Designing an antibody against an AMP-binding enzyme

How does an antibody grip a loop that offers few side chains to hold? This site, on an AMP-binding enzyme from Pseudomonadota, combines a stretch of glycine and alanine, charged neighbours and a partly greasy helix.

Target: MFISGGENVYPAEIEAVVAGIAGVKEAATVGVADERWGEVGHLFWVAHPGASVACRHSGSSSRNLARYKTPKHFSRIDALPRNGAGKVLKIFLREMAATETVSE

Starting antibody Fv: VH: QVQLQESGPGLVKPSQTLSLSCTVSGGSISSNADSLSWIRQYPGKGLEWIGYIVGGGLRLYNPSLKSRITISQHTSENQFSLKLNSVTVADTAVYYCARLHQPSLYDEKSFIWGQGTMVTVSS VL: QSVLTQPPSASGSPGQSVTISCTGTSSDIGDDDFFSWYQHHPGKAPKLIISEESKRLSGVPDRFSGSKSGNTASLTVSGLQAEDEAEYYCSSTTDSGIEVFGGGTKLTVL

The two are predicted to dock like this:
């Protein structure tokens, strides 16, 4: 959970909506710092082989989510970073997000 | 069949560096999809996570050991390694390596541990 | 850091069910509440049998089941067989990615 504009945002709800998009194999969402909202969602997603995906288009995601829940950032990666038990390591996703924000 | 095998010295003197290698056979290490871990088991006690390297370069170490640990991936040699500096008797344990190989989660062959190697720290 | 608490031993007769508990504090468990179970026969490699509280890995008999309530995970072994005699470890991962293990439970099949 992270807080965006004073509202609770649950990554699992975002991930469920994105998983329904054709060509998305899996996704994970982390909260990242934002000057306007306190935090906003940064979504990391893995494509099925050969897929072209609309996850880059925030408009597509917002059709099924309240505006404050819609991620502001989207990144495609080859595989989610996982530990030896298969848990997604959101600490590394947050580090990736911070690097992308700085290099903007 | 994919197997992991630990190798290294069985006896190390206090203050020395423990160096262990883990070799993957029957398969290969992915440069960007594997999680490669080191875990140890104290004599007659439970397991302790040492650290991992993920996606070929993302490292996280147990905070209690962090200053003494280096984990490295040697993809072309199908190996990864653990160095633990400045060992004491408290570092006496069975050391395991382990691998999660994506993309097939929940396949038993995707989550493999080695048989373990006993390391004794003694003067 | 707190250790995940497991009973040091458990036992049952062939055909019975045994449940092994694993209790942590909120500091030992990340926001995602992720528990895993490992089976370790002495002299062999440890084996992950259940991930994400209840997801059995392929090849793990369906008589092994996992669940979670609050900060307590449970592993249930039904229809006990002699081959189930082993040490069982739970594990969890903190929000910062630190893995923690329970002390282990030695399961004896009588």
């Amino acid at each position: 959970m992270f807080i965006s504009g004073g509202e609770n945002v649950y990554p699992a709800e975002i991930e469920a909506v994105v998983a329904g998009i054709a060509g998305v194999k899996e996704a994970a969402t982390v909260g990242v710092a934002d000057e306007r909202w306190g935090e906003v969602g940064h979504l990391f997603w893995v494509a099925h082989p050969g897929a072209s995906v609309a996850c880059r288009h925030s408009g597509s995601s917002s059709r099924n989510l309240a505006r404050y829940k819609t991620p502001k950032h989207f990144s495609r990666i080859d595989a989610l970073p996982r530990n030896g038990a298969g848990k997604v390591l959101k600490i590394f996703l947050r580090e990736m997000a911070a690097t992308e924000t700085v290099s903007e | 069949q994919v197997q992991l095998q630990e190798s290294g010295p069985g006896l190390v003197k206090p203050s020395q560096t423990l160096s262990l290698s883990c070799t993957v056979s029957g398969g290969s290490i992915s440069s960007n999809a594997d999680s490669l871990s080191w875990i140890r088991q104290y004599p007659g006690k439970g397991l302790e996570w040492i650290g991992y390297i993920v996606g070929g370069g993302l490292r996280l170490y147990n905070p209690s050991l962090k200053s003494r640990i280096t984990i490295s991936q040697h993809t072309s040699e199908n190996q990864f390694s653990l160095k633990l500096n400045s060992v004491t008797v408290a570092d006496t344990a069975v050391y395991y390596c382990a691998r999660l190989h994506q993309p097939s989660l929940y396949d038993e062959k995707s989550f493999i541990w080695g048989q373990g190697t006993m390391v004794t720290v003694s003067s | 850091q707190s250790v995940l608490t497991q009973p040091p031993s458990a036992s049952g007769s062939p055909g019975q069910s045994v449940t092994i508990s694993c209790t942590g504090t909120s500091s030992d468990i990340g926001d995602d509440d992720f528990f895993s179970w490992y089976q370790h026969h002495p002299g062999k490699a440890p084996k992950l049998i259940i991930s994400e509280e209840s997801k059995r890995l392929s090849g793990v008999p369906d008589r092994f089941s996992g669940s979670k309530s609050g900060n307590t995970a449970s592993l249930t072994v039904s229809g006990l067989q002699a081959e189930d005699e082993a040490e069982y470890y739970c594990s969890s991962t903190t929000d910062s990615g630190i893995e923690v293990f329970g002390g282990g439970t030695k399961l004896t099949v009588l």

Numbering runs sequentially along each chain. All structures and binding outcomes here are computed predictions, not measurements.

1. Q: Heavy Leu105 packs on target Arg82; light Ser96 grazes target Ile91. Is heavy L105K + light S96L predicted to gain or lose affinity? A: Likely neither. Lys105 finds no steady partner and Leu96 stays peripheral, suggesting that neither position carries much load.

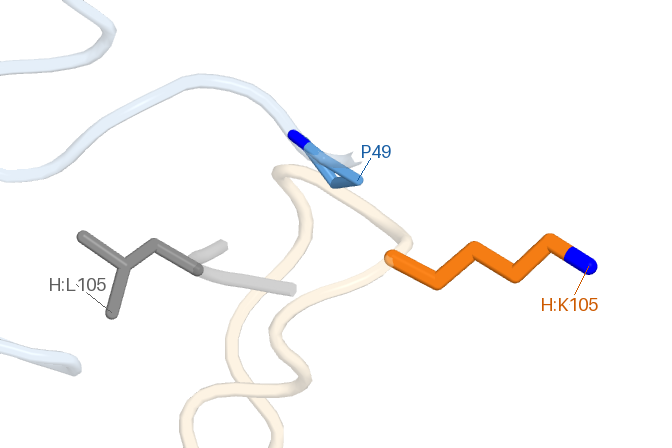
Heavy L105K near target Pro49, with the old binder overlaid on the new pose: old side chain gray, new orange, target blue. Each close-up shows one of several predicted models, with close polar atoms joined by dashes; the text goes by what most predictions agree on, which may be fewer bonds.

2. Q: Heavy Arg59 skims target Phe92, and light Asp32 skims target Lys87. How does heavy R59M + light D32N look for binding? A: Unremarkable, with predicted binding unchanged. Both replacements remain marginal, so the removed charges probably matter little.

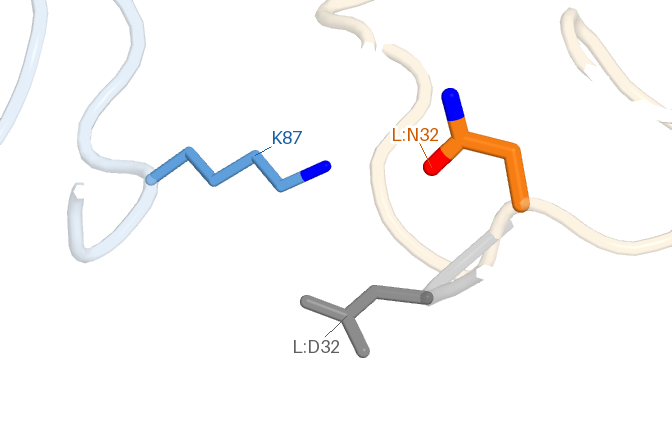
Light D32N beside target Lys87, with the old binder overlaid.

3. Q: Heavy Arg59 is peripheral, heavy Leu100 rests on target Arg82, and light Ser51 hydrogen-bonds to target Ala85's backbone. Would one expect heavy R59G + L100I + light S51T to bind less well than the running best? A: Yes, weaker binding is predicted. Gly59 stays marginal and Thr51 keeps the bond, while Ile100 shifts to target Gly84. Lost packing on Arg82 may contribute.

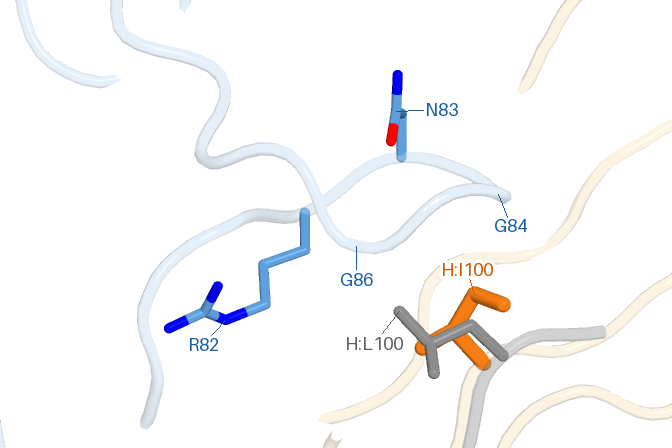
Heavy L100I with target Arg82, Asn83, Gly84 and Gly86.

4. Q: Heavy Phe111 covers target Gly84, Ala85 and Gly86; light Ser96 brushes target Ile91. Is affinity likely to rise or fall with heavy F111D + light S96A? A: It is predicted to hold. Asp111 hardly reaches Gly84 and Ala96 stays marginal, but heavy Ser35 and Leu100 now engage Gly84, perhaps compensating for the ring.

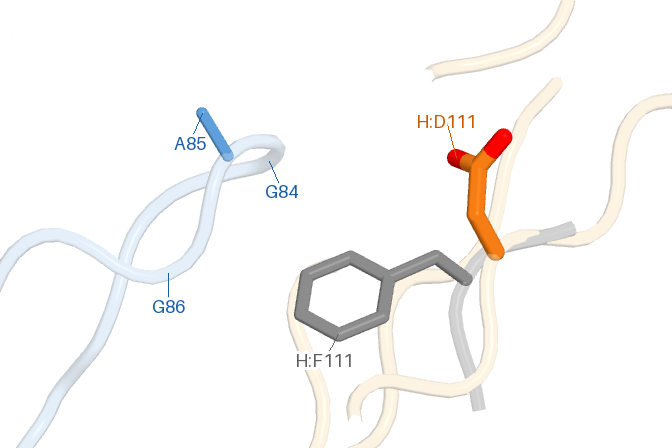
Heavy F111D against target Gly84, Ala85 and Gly86.

5. Q: Heavy Ala33 and Tyr106 lack steady contacts, while heavy Leu58 packs on target Phe92. What is the outlook for heavy A33R + L58M + Y106S? A: Promising: predicted binding improves, making this the running best. Arg33 bonds to target Asp78's backbone, and flexible Met58 spans target Phe92 and Met96. Ser106's backbone bonds to target Lys25, which also forms a salt bridge with heavy Asp107. The wider footprint plausibly helps, though no single edit can take credit.

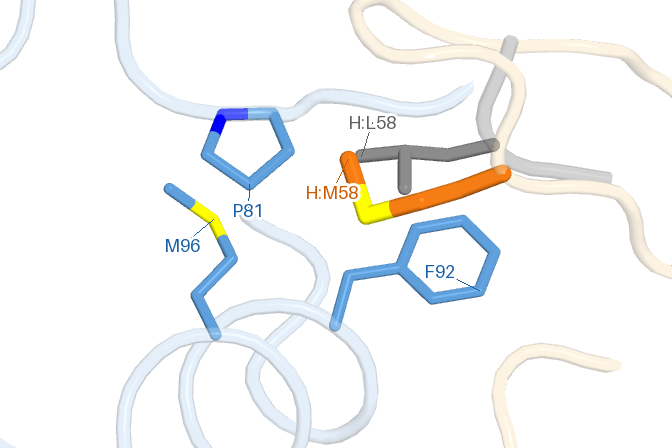
Heavy L58M with target Pro81, Phe92 and Met96.

6. Q: Heavy Ser37 and Pro103 graze target Gly84 and Lys25, respectively; light Thr93 hydrogen-bonds to target Asn83 and Lys87. Is weaker binding predicted for heavy S37G + P103K + light T93Y? A: Yes, the model predicts a decline. Gly37 loses touch and Lys103 stays marginal. Tyr93 packs on Lys87 but makes neither bond, perhaps being too bulky for threonine's place.

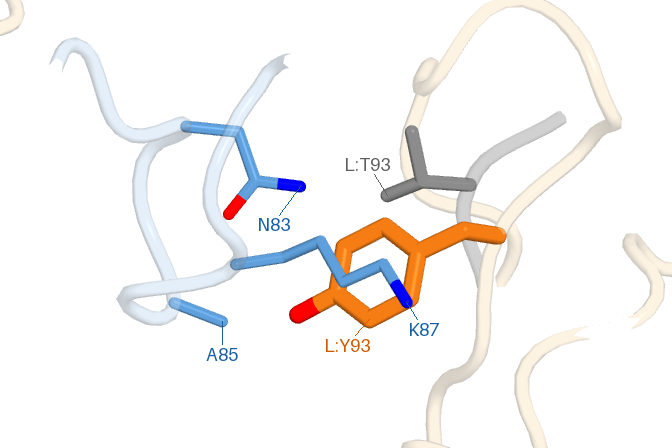
Light T93Y with target Asn83, Ala85 and Lys87.

7. Q: Heavy Asp107 pairs with target Lys25, and heavy Phe111 lies across target Gly84 to Gly86. Is heavy D107A + F111N likely to gain or lose affinity? A: It is predicted to lose a great deal. The model cannot place this variant reliably. Alanine cannot form the salt bridge, and Phe111 was replaceable earlier, so suspicion falls on D107A or the combination.

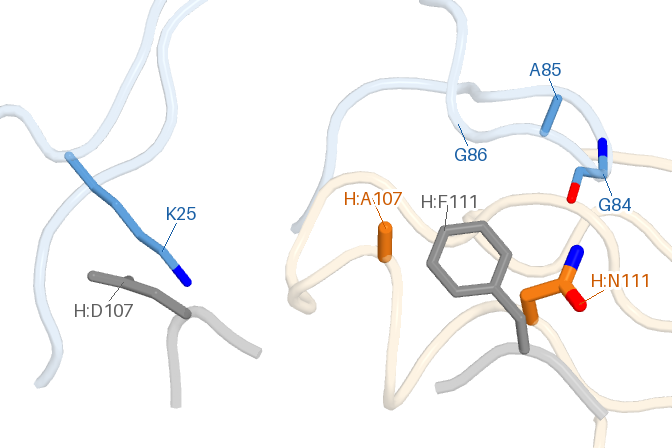
Heavy D107A + F111N laid onto the earlier pose, near target Lys25 and Gly84 to Gly86.

8. Q: Heavy Met58 spans target Phe92 and Met96; heavy Pro103 and light Gly97 skim target Lys25 and Leu89, respectively. How does heavy M58A + P103A + light G97S look? A: Poor; modelled binding deteriorates. Ser97 reaches target Ile91, but Ala103 loses touch, Ala58 keeps only Phe92, and heavy Arg33 releases target Asp78. Reduced hydrophobic coverage may be part of the cost.

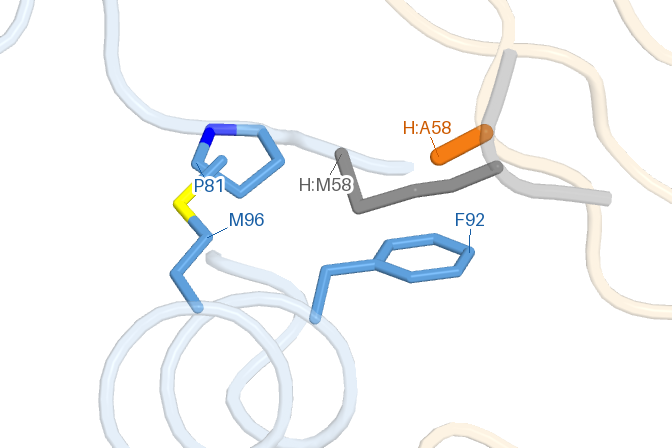
Heavy M58A with target Pro81, Phe92 and Met96.

9. Q: Heavy Val54 touches target Pro81 and Phe92, heavy Ser106 bonds to target Lys25, and light Thr94 grazes target Lys87. Would heavy V54Y + S106D + light T94D be expected to bind less well? A: No, comparable binding is expected. Tyr54 keeps both partners, Asp106 forms a salt bridge with Lys25, and Asp94's backbone bonds to Lys87. The cost of stripping water from new charges may offset these gains.

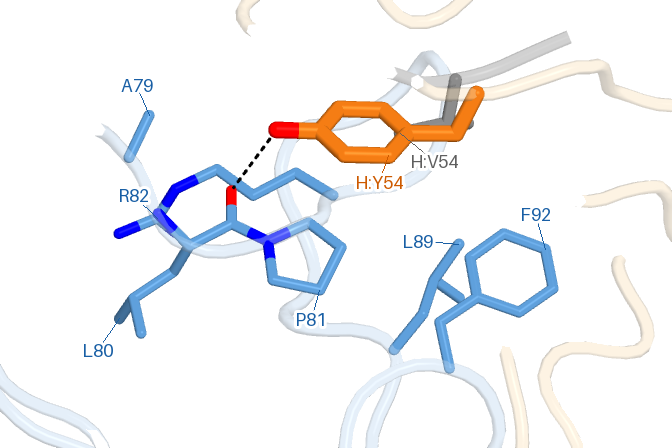
Heavy V54Y near target Pro81, Leu89 and Phe92.

10. Q: Heavy Ser35 bonds to target Arg82's backbone, heavy Val54 contacts target Pro81 and Phe92, and light Gly97 brushes target Leu89. Which way is affinity likely to move with heavy S35L + V54I + light G97L? A: Sharply down, by prediction. Ile54 keeps its partners and Leu97 meets target Ile91. Leu35 packs on target Asn83 and Leu89 but loses serine's bond, and both bonds to target Asp78 vanish. Added bulk may displace the loop.

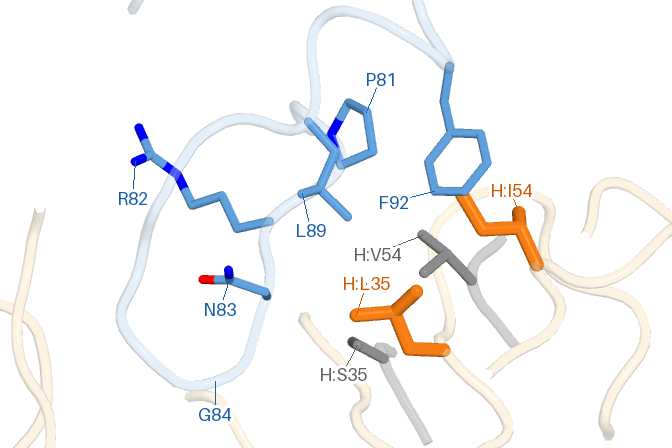
Heavy S35L + V54I near target Pro81, Arg82, Asn83, Leu89 and Phe92.

11. Q: Heavy Val54 sits on target Pro81 and Phe92, heavy Lys109 against target Arg82, and light Phe34 on target Ala85 and Lys87. How does heavy V54P + K109R + light F34K look for binding? A: Unfavorable; predicted binding weakens. Pro54 trades Pro81 for target Leu89, Arg109 still faces a like charge, and Lys34 scarcely touches Lys87. Swapping an aromatic surface for another positive charge plausibly hurts.

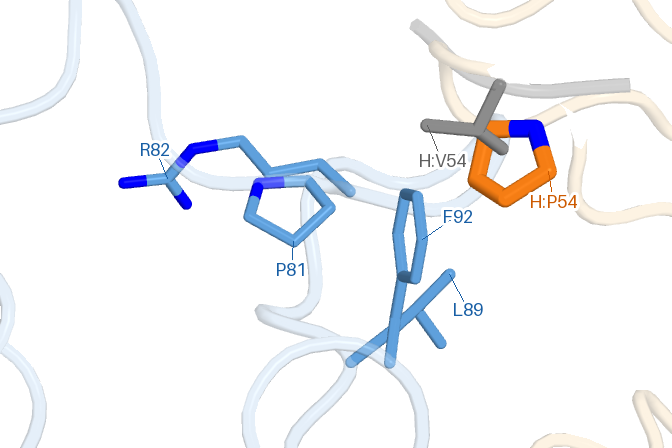
Heavy V54P with target Pro81, Arg82, Leu89 and Phe92.

12. Q: Heavy Leu60, light Ser36 and light Ser96 only graze target Phe92, Ala85 and Ile91, respectively. Is weaker binding predicted for heavy L60E + light S36H + S96I? A: No, similar binding is expected. Glu60 stays marginal, while His36 and Ile96 pack on their neighbours. Lost packing by heavy Val54 and light Phe34 may cancel the benefit.

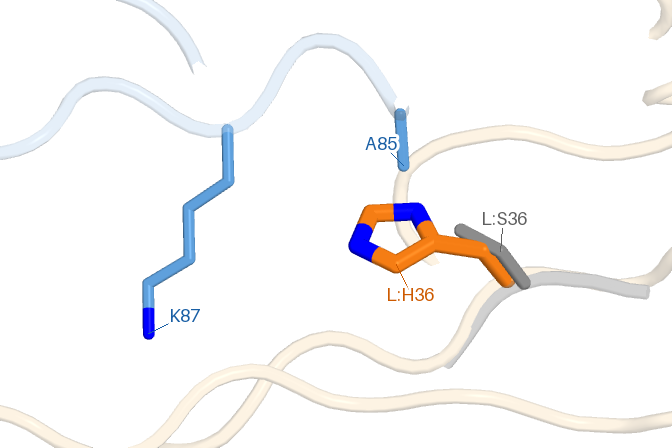
Light S36H with target Ala85 and Lys87.

13. Q: Heavy Gly55 has no steady partner, and light Thr94 skims target Lys87. Is heavy G55P + light T94S likely to gain or lose affinity? A: It is predicted to gain, and it becomes the running best. Pro55 packs on target Ala79, and the backbones of light Ser94 and Asp32 bond to Lys87. Those bonds also appeared in variant 9 without benefit, so proline's packing or stiffness may contribute.

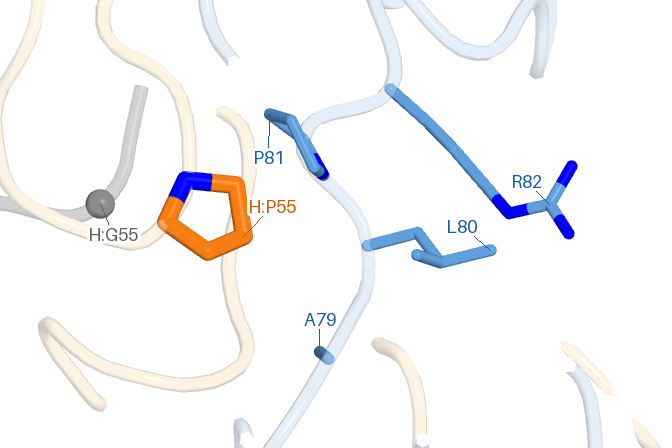
Heavy G55P beside target Ala79 to Arg82.

14. Q: Heavy Ser35 bonds to target Arg82, heavy Tyr52 covers target Asn83, Leu89 and Phe92, and light Ser94 bonds to target Lys87. What is the outlook for heavy S35L + Y52T + light S94N? A: Very poor; predicted binding falls steeply, with no dependable pose to inspect. S35L again accompanies a large drop, though losing tyrosine's broad ring could also matter.

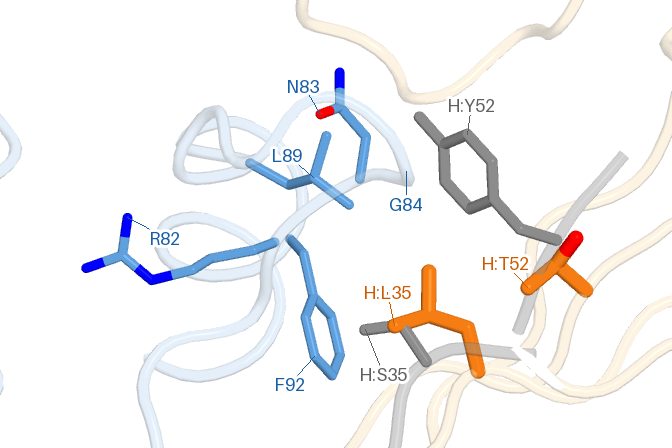
Heavy S35L + Y52T near target Arg82, Asn83, Leu89 and Phe92.

15. Q: Heavy Lys109 abuts target Arg82, light Ser51 bonds to target Ala85, and light Thr93 bonds to target Asn83 and Lys87. Would heavy K109R + light S51A + T93Y be expected to bind less well? A: Yes, weaker binding is predicted. Arg109 retains the like-charge contact, while Ala51 and Tyr93 lose their hydrogen bonds. Small hydroxyl side chains seem suited to this exposed loop.

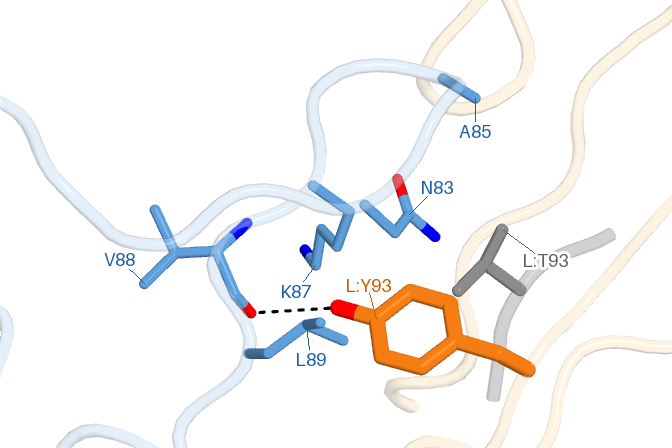
Light T93Y near target Asn83, Ala85 and Lys87.

16. Q: Heavy Arg33 bonds to target Asp78's backbone, and heavy Leu60 brushes target Phe92. Is affinity likely to rise or fall with heavy R33P + L60R? A: It is expected to fall. Arg60 packs on Phe92 and pairs with target Glu95, but Pro33, unable to donate a hydrogen bond, moves to target Ala79. That loss, and the broken salt bridge to target Lys25, may outweigh the gain.

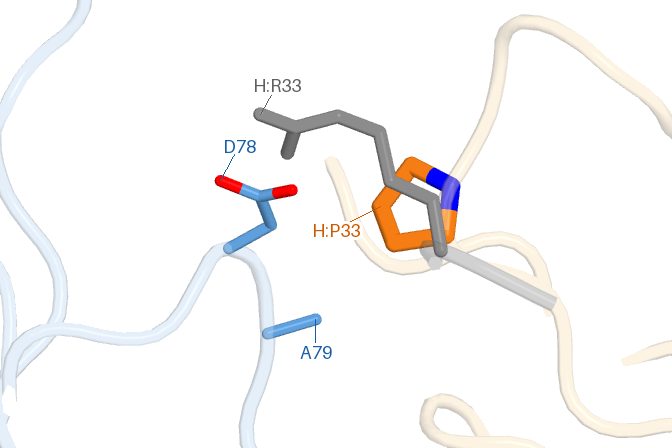
Heavy R33P with target Asp78 and Ala79.

The best design overall is variant 13, carrying heavy A33R + G55P + L58M + Y106S and light T94S. Its predicted binding is far better than the start's, with moderate confidence in the modelled interface.

Final design: VH: QVQLQESGPGLVKPSQTLSLSCTVSGGSISSNRDSLSWIRQYPGKGLEWIGYIVPGGMRLYNPSLKSRITISQHTSENQFSLKLNSVTVADTAVYYCARLHQPSLSDEKSFIWGQGTMVTVSS VL: QSVLTQPPSASGSPGQSVTISCTGTSSDIGDDDFFSWYQHHPGKAPKLIISEESKRLSGVPDRFSGSKSGNTASLTVSGLQAEDEAEYYCSSTSDSGIEVFGGGTKLTVL

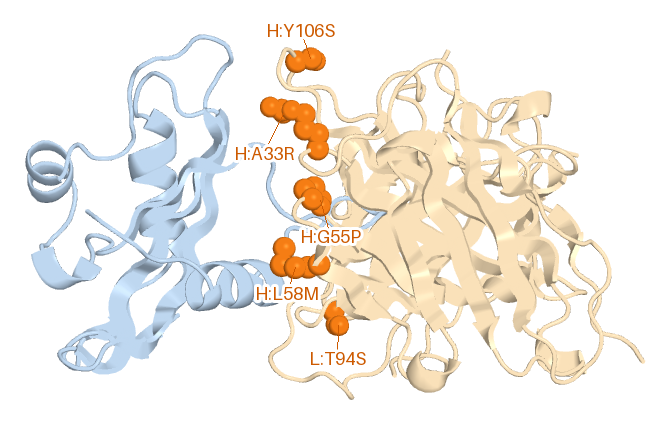
The final complex, target pale blue and binder pale orange, with changed side chains as orange spheres.

So what does this target want? Along its Arg82 to Lys87 loop, the predictions favor small hydrogen-bonding residues: heavy Ser35, light Ser51 and light Thr93. Around target Ala79, Pro81, Leu89, Phe92 and Met96, they favor the largely hydrophobic cover of heavy Tyr52, Val54, Pro55 and Met58, with light Phe34 over target Ala85 and Lys87. At the edges, they favor a donor such as heavy Arg33 for target Asp78 and an acid such as heavy Asp107 for target Lys25.

They argue against bulk at heavy 35 or light 93, shrinking heavy 52 or 58, and removing those edge contacts, although all these lessons come from combined edits. Extra peripheral contacts, as at light 96, bring no reliable predicted gain.